The binder, a nanobody, covered a mostly helical surface near the N-terminus of its target, a nuclear transport factor 2 family protein from Henriciella. Small and hydrophobic side chains lay there among charged ones, with loops at the edge. All structures and effects on binding described here came from calculation, not from experiment.

Target sequence: MSRETLKAVGETLVAANNDGSYKKLIDTIYDADCVSVESAPPPGGSAEAHGVEAIKGKWAWWEDNHDVHDTAAAGPYLHGEDRFGVVFSIDVTNKASGERVKMQEIALYTVKNGKIVREEFFY

Starting nanobody: EVQLVESGGGLVQAGGSLRLSCVASGIINDDDLMAWYRQPPGNERDWVATIFSDVLLYADSVKGRFTVSRDNAKNTLYLQMNSLEPEDTATYYCWDVKNLIWGQGTLVTVSS

Structure prediction before any mutation:
């Protein structure tokens, strides 16, 4: 996989996130068996979600539980031959608690054969 | 094997327009993610525009001036470039994520 291809995958992910269209990427640049790793497990669950259907479920849960005021993605920051980092800035209100949270998190993406096979979130 | 061939580049005066084409040797569907990139002389490839499904994405530097589109019946991706500036001078590349392939590029030169 070339540096140009790795960079293009990262730029696609960042651009779609900044547009709000990132959910449509699941059928294009995500591997069907992609593993998504959260910094902490949700109550009663696992920090790992396996496969694109589990990832879609996480996105649906997030949207159901938060009012999103703003988000931004910065990057990609290439790492080695097969990874890139992204910094996400998030401004949300948790619907259940009413708490407004402004935070940043780092995501590390691993790419194989032009597809994202792993995403890890650090917060 | 799928190939991508760009065309429509050339020399144009600032403020002018060009339309680039990228013809794929294979079938293009609406769900296929395709993009335009450009490489200015002596620089890395920069993202220009992306199309997938009903989503159109543009780099800030080209918003309002460039339009990406495709004609699936002709297996062709287009880039309409208006209000060209000297900083748009670059080799323009087509990218297809499904086949993991880049075109060979078409040169656009914008003179002041």
């Amino acid at each position: 996989m070339s540096r140009e291809t790795l960079k293009a995958v990262g730029e696609t992910l960042v651009a779609a996130n900044n547009d709000g269209s990132y959910k449509k990427l699941i059928d294009t640049i995500y591997d069907a068996d992609c593993v998504s790793v959260e910094s902490a497990p949700p109550p009663g669950g696992s920090a790992e979600a396996h496969g694109v259907e589990a990832i879609k479920g996480k996105w649906a849960w997030w949207e159901d539980n938060h009012d999103v005021h703003d988000t931004a993605a910065a990057g990609p920051y290439l790492h080695g031959e097969d990874r890139f980092g992204v910094v996400f800035s998030i401004d949300v209100t948790n619907k259940a608690s009413g708490e407004r949270v402004k935070m940043q998190e780092i995501a590390l993406y691993t790419v194989k054969n032009g597809k994202i096979v792993r995403e890890e979130f650090f917060y | 094997e799928v190939q991508l061939v760009e065309s429509g580049g050339g020399l144009v005066q600032a403020g002018g327009s060009l339309r680039l084409s990228c013809v794929a040797s294979g079938i293009i569907n609406d769900d296929d993610l395709m993009a335009w990139y450009r490489q200015p002389p002596g620089n890395e490839r920069d993202w220009v525009a992306t199309i997938f499904s009903d989503v159109l994405l543009y780099a800030d530097s080209v918003k309002g001036r460039f339009t990406v589109s495709r004609d699936n019946a002709k297996n062709t991706l287009y880039l309409q470039m208006n209000s060209l500036e000297p900083e748009d001078t670059a080799t323009y590349y087509c990218w297809d994520v499904k086949n993991l392939i880049w075109g060979q590029g078409t040169l656009v030169t914008v003179s002041s």

Residues are numbered sequentially along each chain, not by an antibody scheme. Every change was made in the binder, on the running best of the time.

## Candidate 1

The change p.Leu100Tyr replaced a CDR3 leucine that rested against the target's loop residues Asn113 and Gly114. It was predicted to diminish binding sharply. No reliable complex emerged, perhaps because the aromatic ring fitted poorly beside the loop.

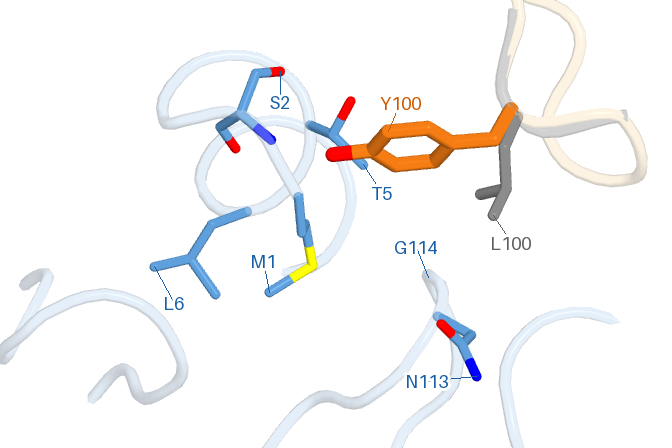
Close-up of p.Leu100Tyr overlaid on the earlier pose near Thr5, Asn113 and Gly114, with the old side chain gray, the new one orange and target residues blue. In every panel, a dashed line is a polar contact in that particular model; the text goes by what most predictions agree on, which may be fewer bonds.

## Candidate 2

Before p.Asp54Ile/p.Val55Thr/p.Trp95Ile, CDR2's Asp54 formed a salt bridge with target Lys24, Val55 touched Ser21 and Lys24, and CDR3's Trp95 covered Ala8 and Val9. The calculation strongly disfavored the trio. The binder could not be placed with confidence; losing the charge pair or the large ring could each have contributed.

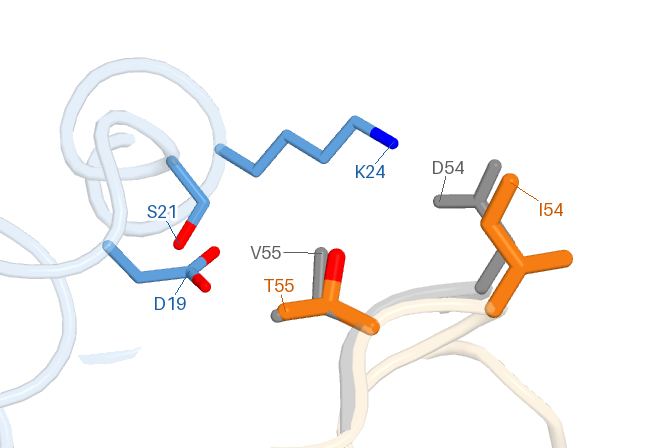
The changes p.Asp54Ile/p.Val55Thr on the earlier pose, beside target Asp19, Ser21 and Lys24.

## Candidate 3

In p.Phe52Trp/p.Val55Tyr/p.Trp95Leu, Val55 and Trp95 changed along with CDR2's Phe52, which lay against target Lys24 and Leu25. This was computed to be highly unfavorable, and the pose was uncertain. Two larger rings may have crowded CDR2, while leucine may have covered less of the helix than tryptophan.

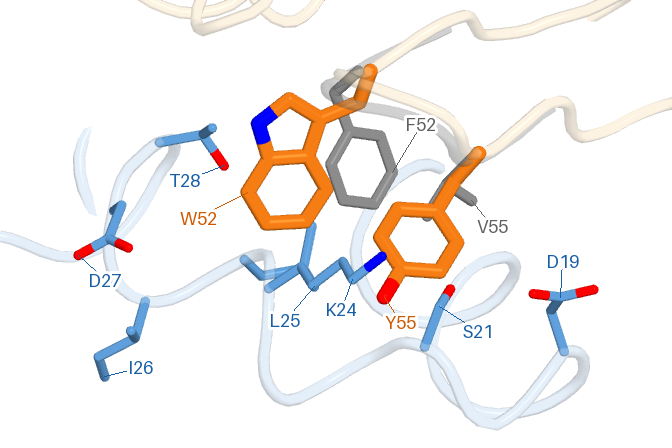
The changes p.Phe52Trp/p.Val55Tyr on the earlier pose, near target Ser21, Lys24 and Leu25.

## Candidate 4

The change p.Asn29Asp added a negative charge at a CDR1 position with no lasting target contact. It was predicted to boost binding and became the running best. Asp29 also stayed off the target, but binder Val97 now met target Ile29. Any benefit was presumably indirect, through loop shape or overall charge.

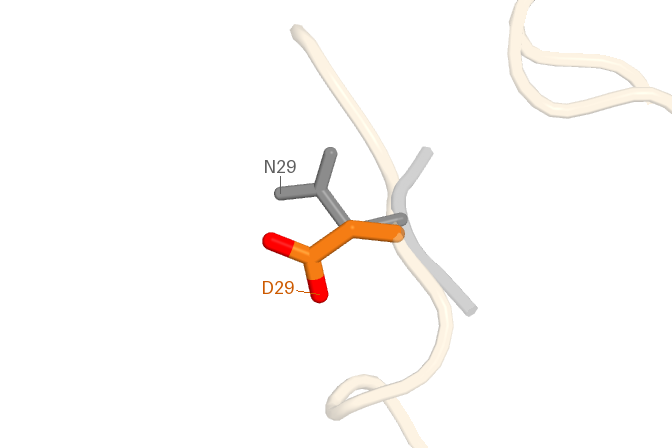
The change p.Asn29Asp, with no target residue near enough to draw.

## Candidate 5

With p.Asp54Pro, the salt-bridge partner of target Lys24 became proline. The substitution was heavily disfavored by the calculation and gave no dependable pose. Proline both removed the charge and constrained the CDR2 backbone, so either could have been responsible.

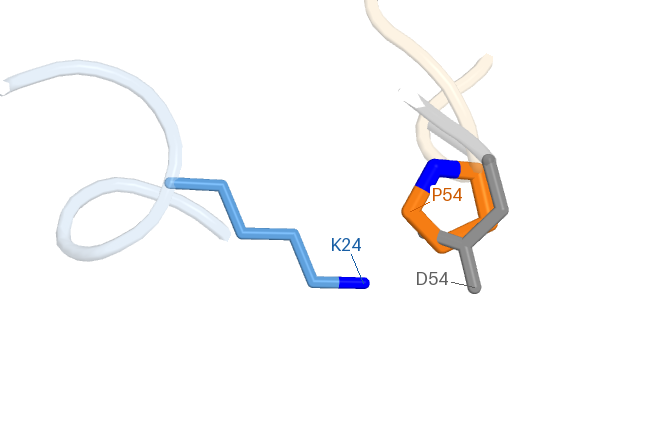
The change p.Asp54Pro on the earlier pose, next to target Lys24.

## Candidate 6

CDR1's Asp32, which had no persistent contact with the target, was replaced in p.Asp32Tyr. Binding was predicted to diminish greatly. The complex was no longer modelled with confidence, a result that the old residue's contacts did not explain.

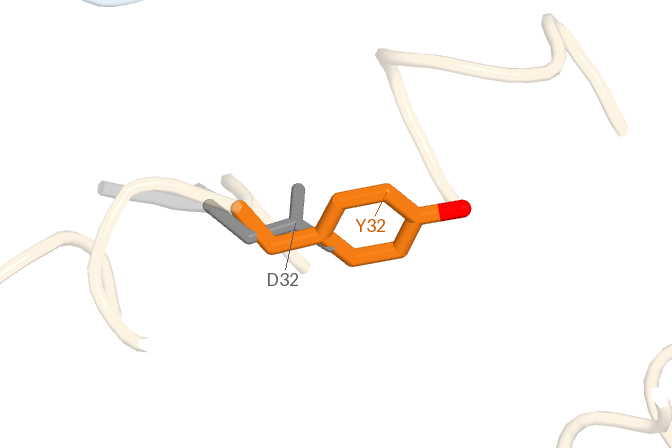
The change p.Asp32Tyr, with no target residue within drawing range.

## Candidate 7

The set p.Leu33Tyr/p.Ser53Thr/p.Leu57Ala spanned two loops. In CDR1, Leu33 touched target Thr12 and Thr28; in CDR2, Ser53 grazed Lys24 and Leu57 lay over Ala15, Ala16 and Asp19. The set was computed to be very unfavorable, with no trustworthy pose. Tyrosine may have been too bulky, or alanine too short to cover the helix.

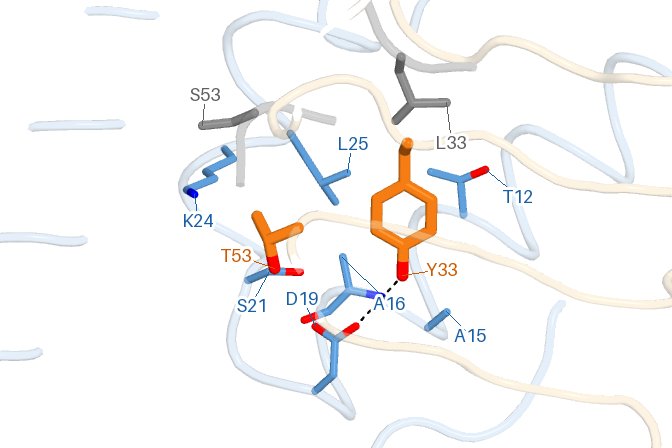
The changes p.Leu33Tyr/p.Ser53Thr near target Thr12, Lys24 and Leu25.

## Candidate 8

The pair p.Ser53Asp/p.Leu57Ile altered the serine at the fringe of target Lys24 and the leucine over Ala15, Ala16 and Asp19. The calculation disfavored it by a wide margin and left the binder's position unresolved. Isoleucine branches closer to the backbone than leucine, so shape may have mattered, although the new charge could also have been the cause.

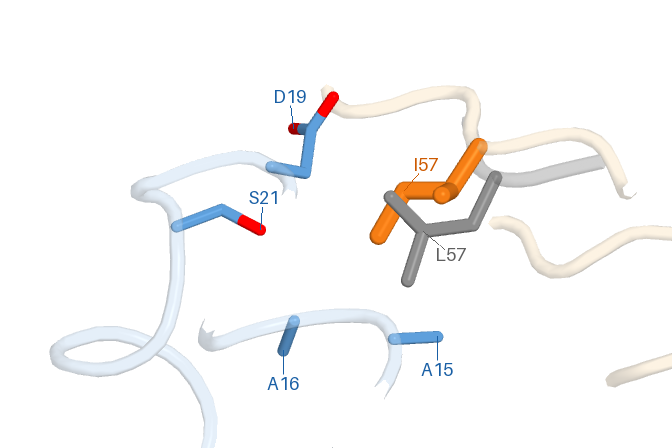
The change p.Leu57Ile beside target Ala15, Ala16 and Asp19.

## Candidate 9

In p.Leu57Asn/p.Val97Ile, that leucine became polar and CDR3's Val97, which touched target Ile29, grew by one carbon. A large drop in binding was predicted, and no credible pose was found. An amide would be a poor partner for two alanine methyl groups, but its effect was not tested alone.

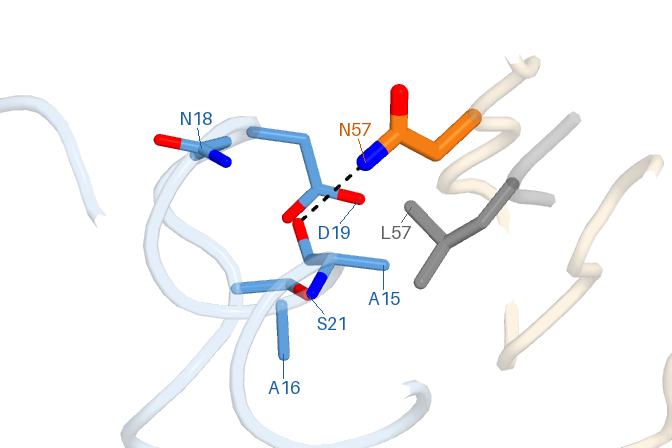
The change p.Leu57Asn near target Ala15, Ala16 and Asp19.

## Candidate 10

The changes p.Leu33Tyr/p.Phe52Val/p.Leu100Asn affected three contacts: Leu33 with target Thr12 and Thr28, Phe52 with Lys24, Leu25 and Thr28, and Leu100 with Asn113 and Gly114. Together they were computed to be strongly unfavorable. The pose was again unreliable, plausibly because several hydrophobic contacts were disturbed at once.

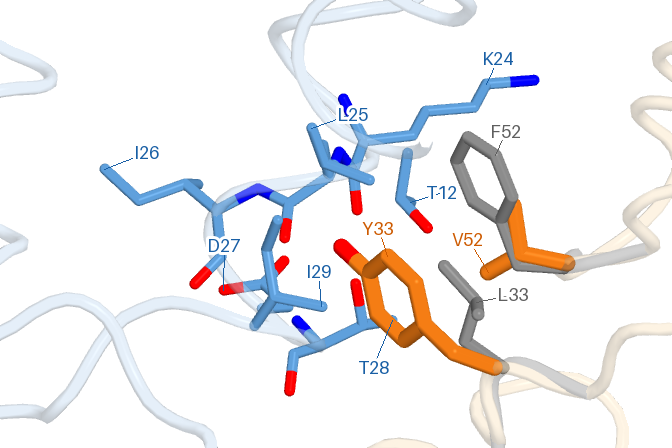
The changes p.Leu33Tyr/p.Phe52Val on the earlier pose, near target Thr12, Leu25 and Thr28.

## Candidate 11

Of the residues replaced in p.Asp32Tyr/p.Leu33Pro/p.Leu56Thr, only Leu33 touched the target steadily, at Thr12 and Thr28. The combination was predicted to boost binding greatly and became the running best.

Tyr32 now lay against target Thr28, and Pro33 nestled among Thr12, Leu25 and Ile29. Thr56, in CDR2, stayed clear. Binder Tyr37 added packing against target Glu11, while Phe52 traded Thr28 for Ser21. Since tyrosine alone had been disfavored in candidate 6, its effect depended on the accompanying changes. Compact, rigid proline may have positioned CDR1 so that the tyrosine could reach the target.

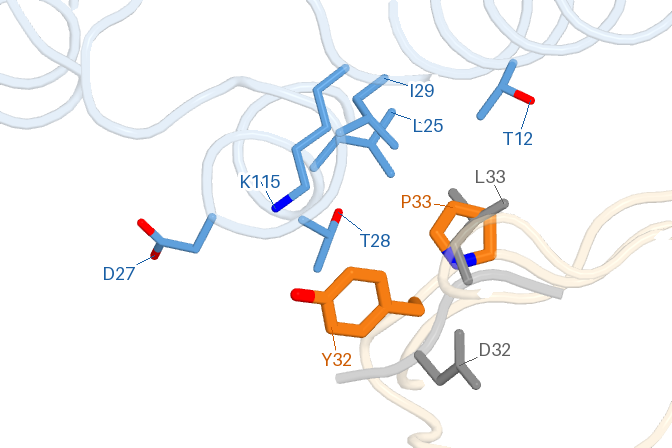
The changes p.Asp32Tyr/p.Leu33Pro with target Thr12, Leu25, Thr28 and Ile29.

## Candidate 12

The reversion p.Tyr32Asp removed the ring lying against target Thr28. It was strongly disfavored by the calculation. Aspartate made no lasting contact, Pro33 shifted toward Thr28 and away from Thr12 and Ile29, and binder Tyr37 lost its packing against Glu11. In this setting, tyrosine apparently also helped seat the neighboring proline.

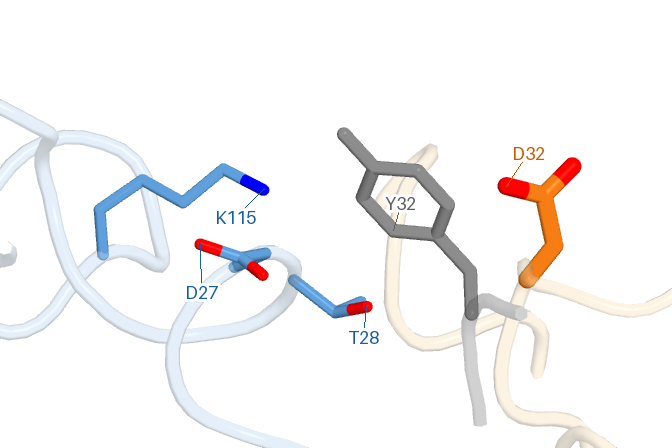
The change p.Tyr32Asp near target Asp27, Thr28 and Lys115.

## Candidate 13

With p.Leu100Met, an unbranched side chain replaced the leucine against target Asn113 and Gly114. This was computed to be markedly unfavorable. Methionine touched the same two residues, so the contacts offered no explanation; its greater flexibility may have been a cost.

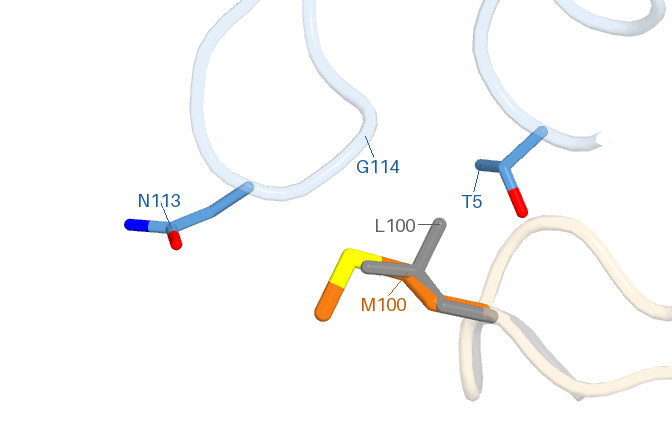
The change p.Leu100Met beside target Thr5, Asn113 and Gly114.

## Candidate 14

The change p.Leu100Gln put a polar amide in place of the same leucine at target Asn113 and Gly114. It was predicted to diminish binding steeply, and the pose became uncertain. Taken with tyrosine and methionine, this suggested that the site preferred a compact, branched hydrocarbon.

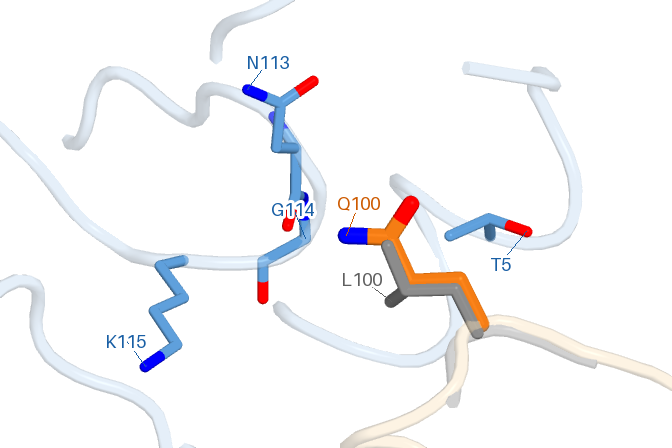
The change p.Leu100Gln on the earlier pose, near target Asn113, Gly114 and Lys115.

## Candidate 15

Both changes in p.Val97His/p.Leu100Ile fell in CDR3, where Val97 by then only brushed target Ile29 and Leu100 met Asn113 and Gly114. The calculation favored the pair, which became the running best.

His97 reached target Val9 and Ile29 and hydrogen-bonded to the backbone of Gly114, while Ile100 kept only the Gly114 contact. Binder Trp95 moved from Val9 to Thr5. In the framework, Glu44 regained a salt bridge with target Arg3, and Arg45 its contact with Glu4. Histidine's ability to pack and hydrogen-bond at once was a plausible source of the gain, but neither change was tested separately.

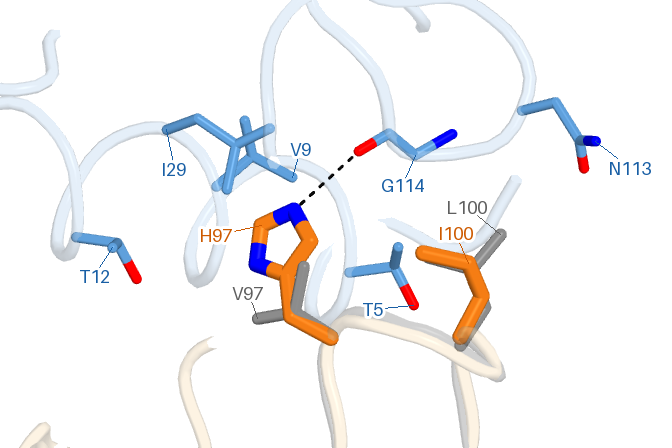
The changes p.Val97His/p.Leu100Ile among target Val9, Ile29, Asn113 and Gly114.

## Candidate 16

The reversions p.Tyr32Asp/p.Pro33Leu/p.Thr56Leu removed Tyr32 from target Thr28, Pro33 from Thr12, Leu25 and Ile29, and the non-contacting Thr56. They were computed to be very unfavorable. Asp32 and Leu56 stayed off the target, and Leu33 reached only Thr12 and Thr28. Among other shifts, binder Tyr37 lost its packing against Glu11 and Phe52 left Ser21. The revised CDR3 evidently could not substitute for these three residues.

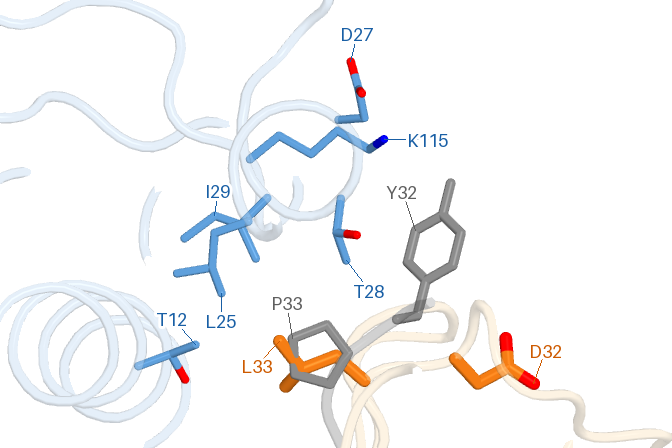
The changes p.Tyr32Asp/p.Pro33Leu near target Thr12, Leu25, Thr28 and Ile29.

## What the predictions favored

The best design overall was candidate 15, carrying p.Asn29Asp/p.Asp32Tyr/p.Leu33Pro/p.Leu56Thr/p.Val97His/p.Leu100Ile. It had a confidently modelled interface and was predicted to bind far better than the starting nanobody.

Final sequence: EVQLVESGGGLVQAGGSLRLSCVASGIIDDDYPMAWYRQPPGNERDWVATIFSDVTLYADSVKGRFTVSRDNAKNTLYLQMNSLEPEDTATYYCWDHKNIIWGQGTLVTVSS

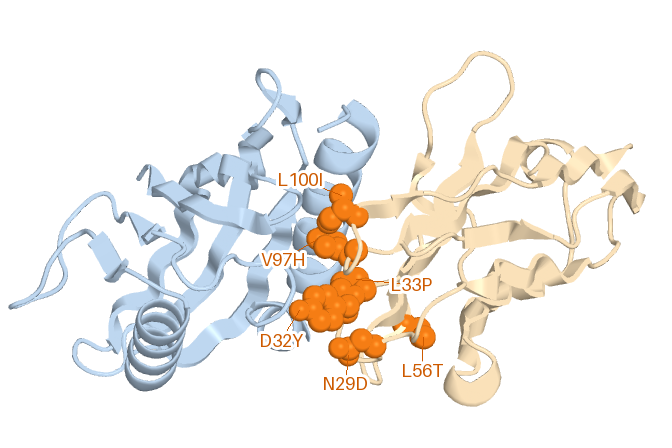
The whole final complex, with the target pale blue, the binder pale orange and the side chains that differ from the start as orange spheres.

Along the target's first helix, the modelled interface relied on framework residues that were never varied. Glu44 paired with target Arg3 and Lys7, Arg45 met Glu4 and Lys7, Tyr37 hydrogen-bonded to Glu11 and Trp102 to Thr5, and Trp47 covered Ala15.

The predictions favored hydrophobic cover for the target's small helical residues, with Trp95 over Thr5 and Ala8 and Leu57 over Ala15 and Ala16. Around target Lys24 they favored keeping acidic Asp54, flanked by Phe52 and Val55. Apart from Asp54, these positions were varied only in combinations, so their individual importance remained uncertain.

The patch of target Thr12, Leu25, Thr28 and Ile29 was best served by a compact proline at binder position 33 together with an aromatic tyrosine at 32. Near target Gly114, the calculation favored a ring able to hydrogen-bond at 97 alongside a branched aliphatic side chain at 100.

The predictions argued against aromatic, polar or long flexible residues at 100, against proline in place of Asp54, and against separating Tyr32 from the changes that accompanied it.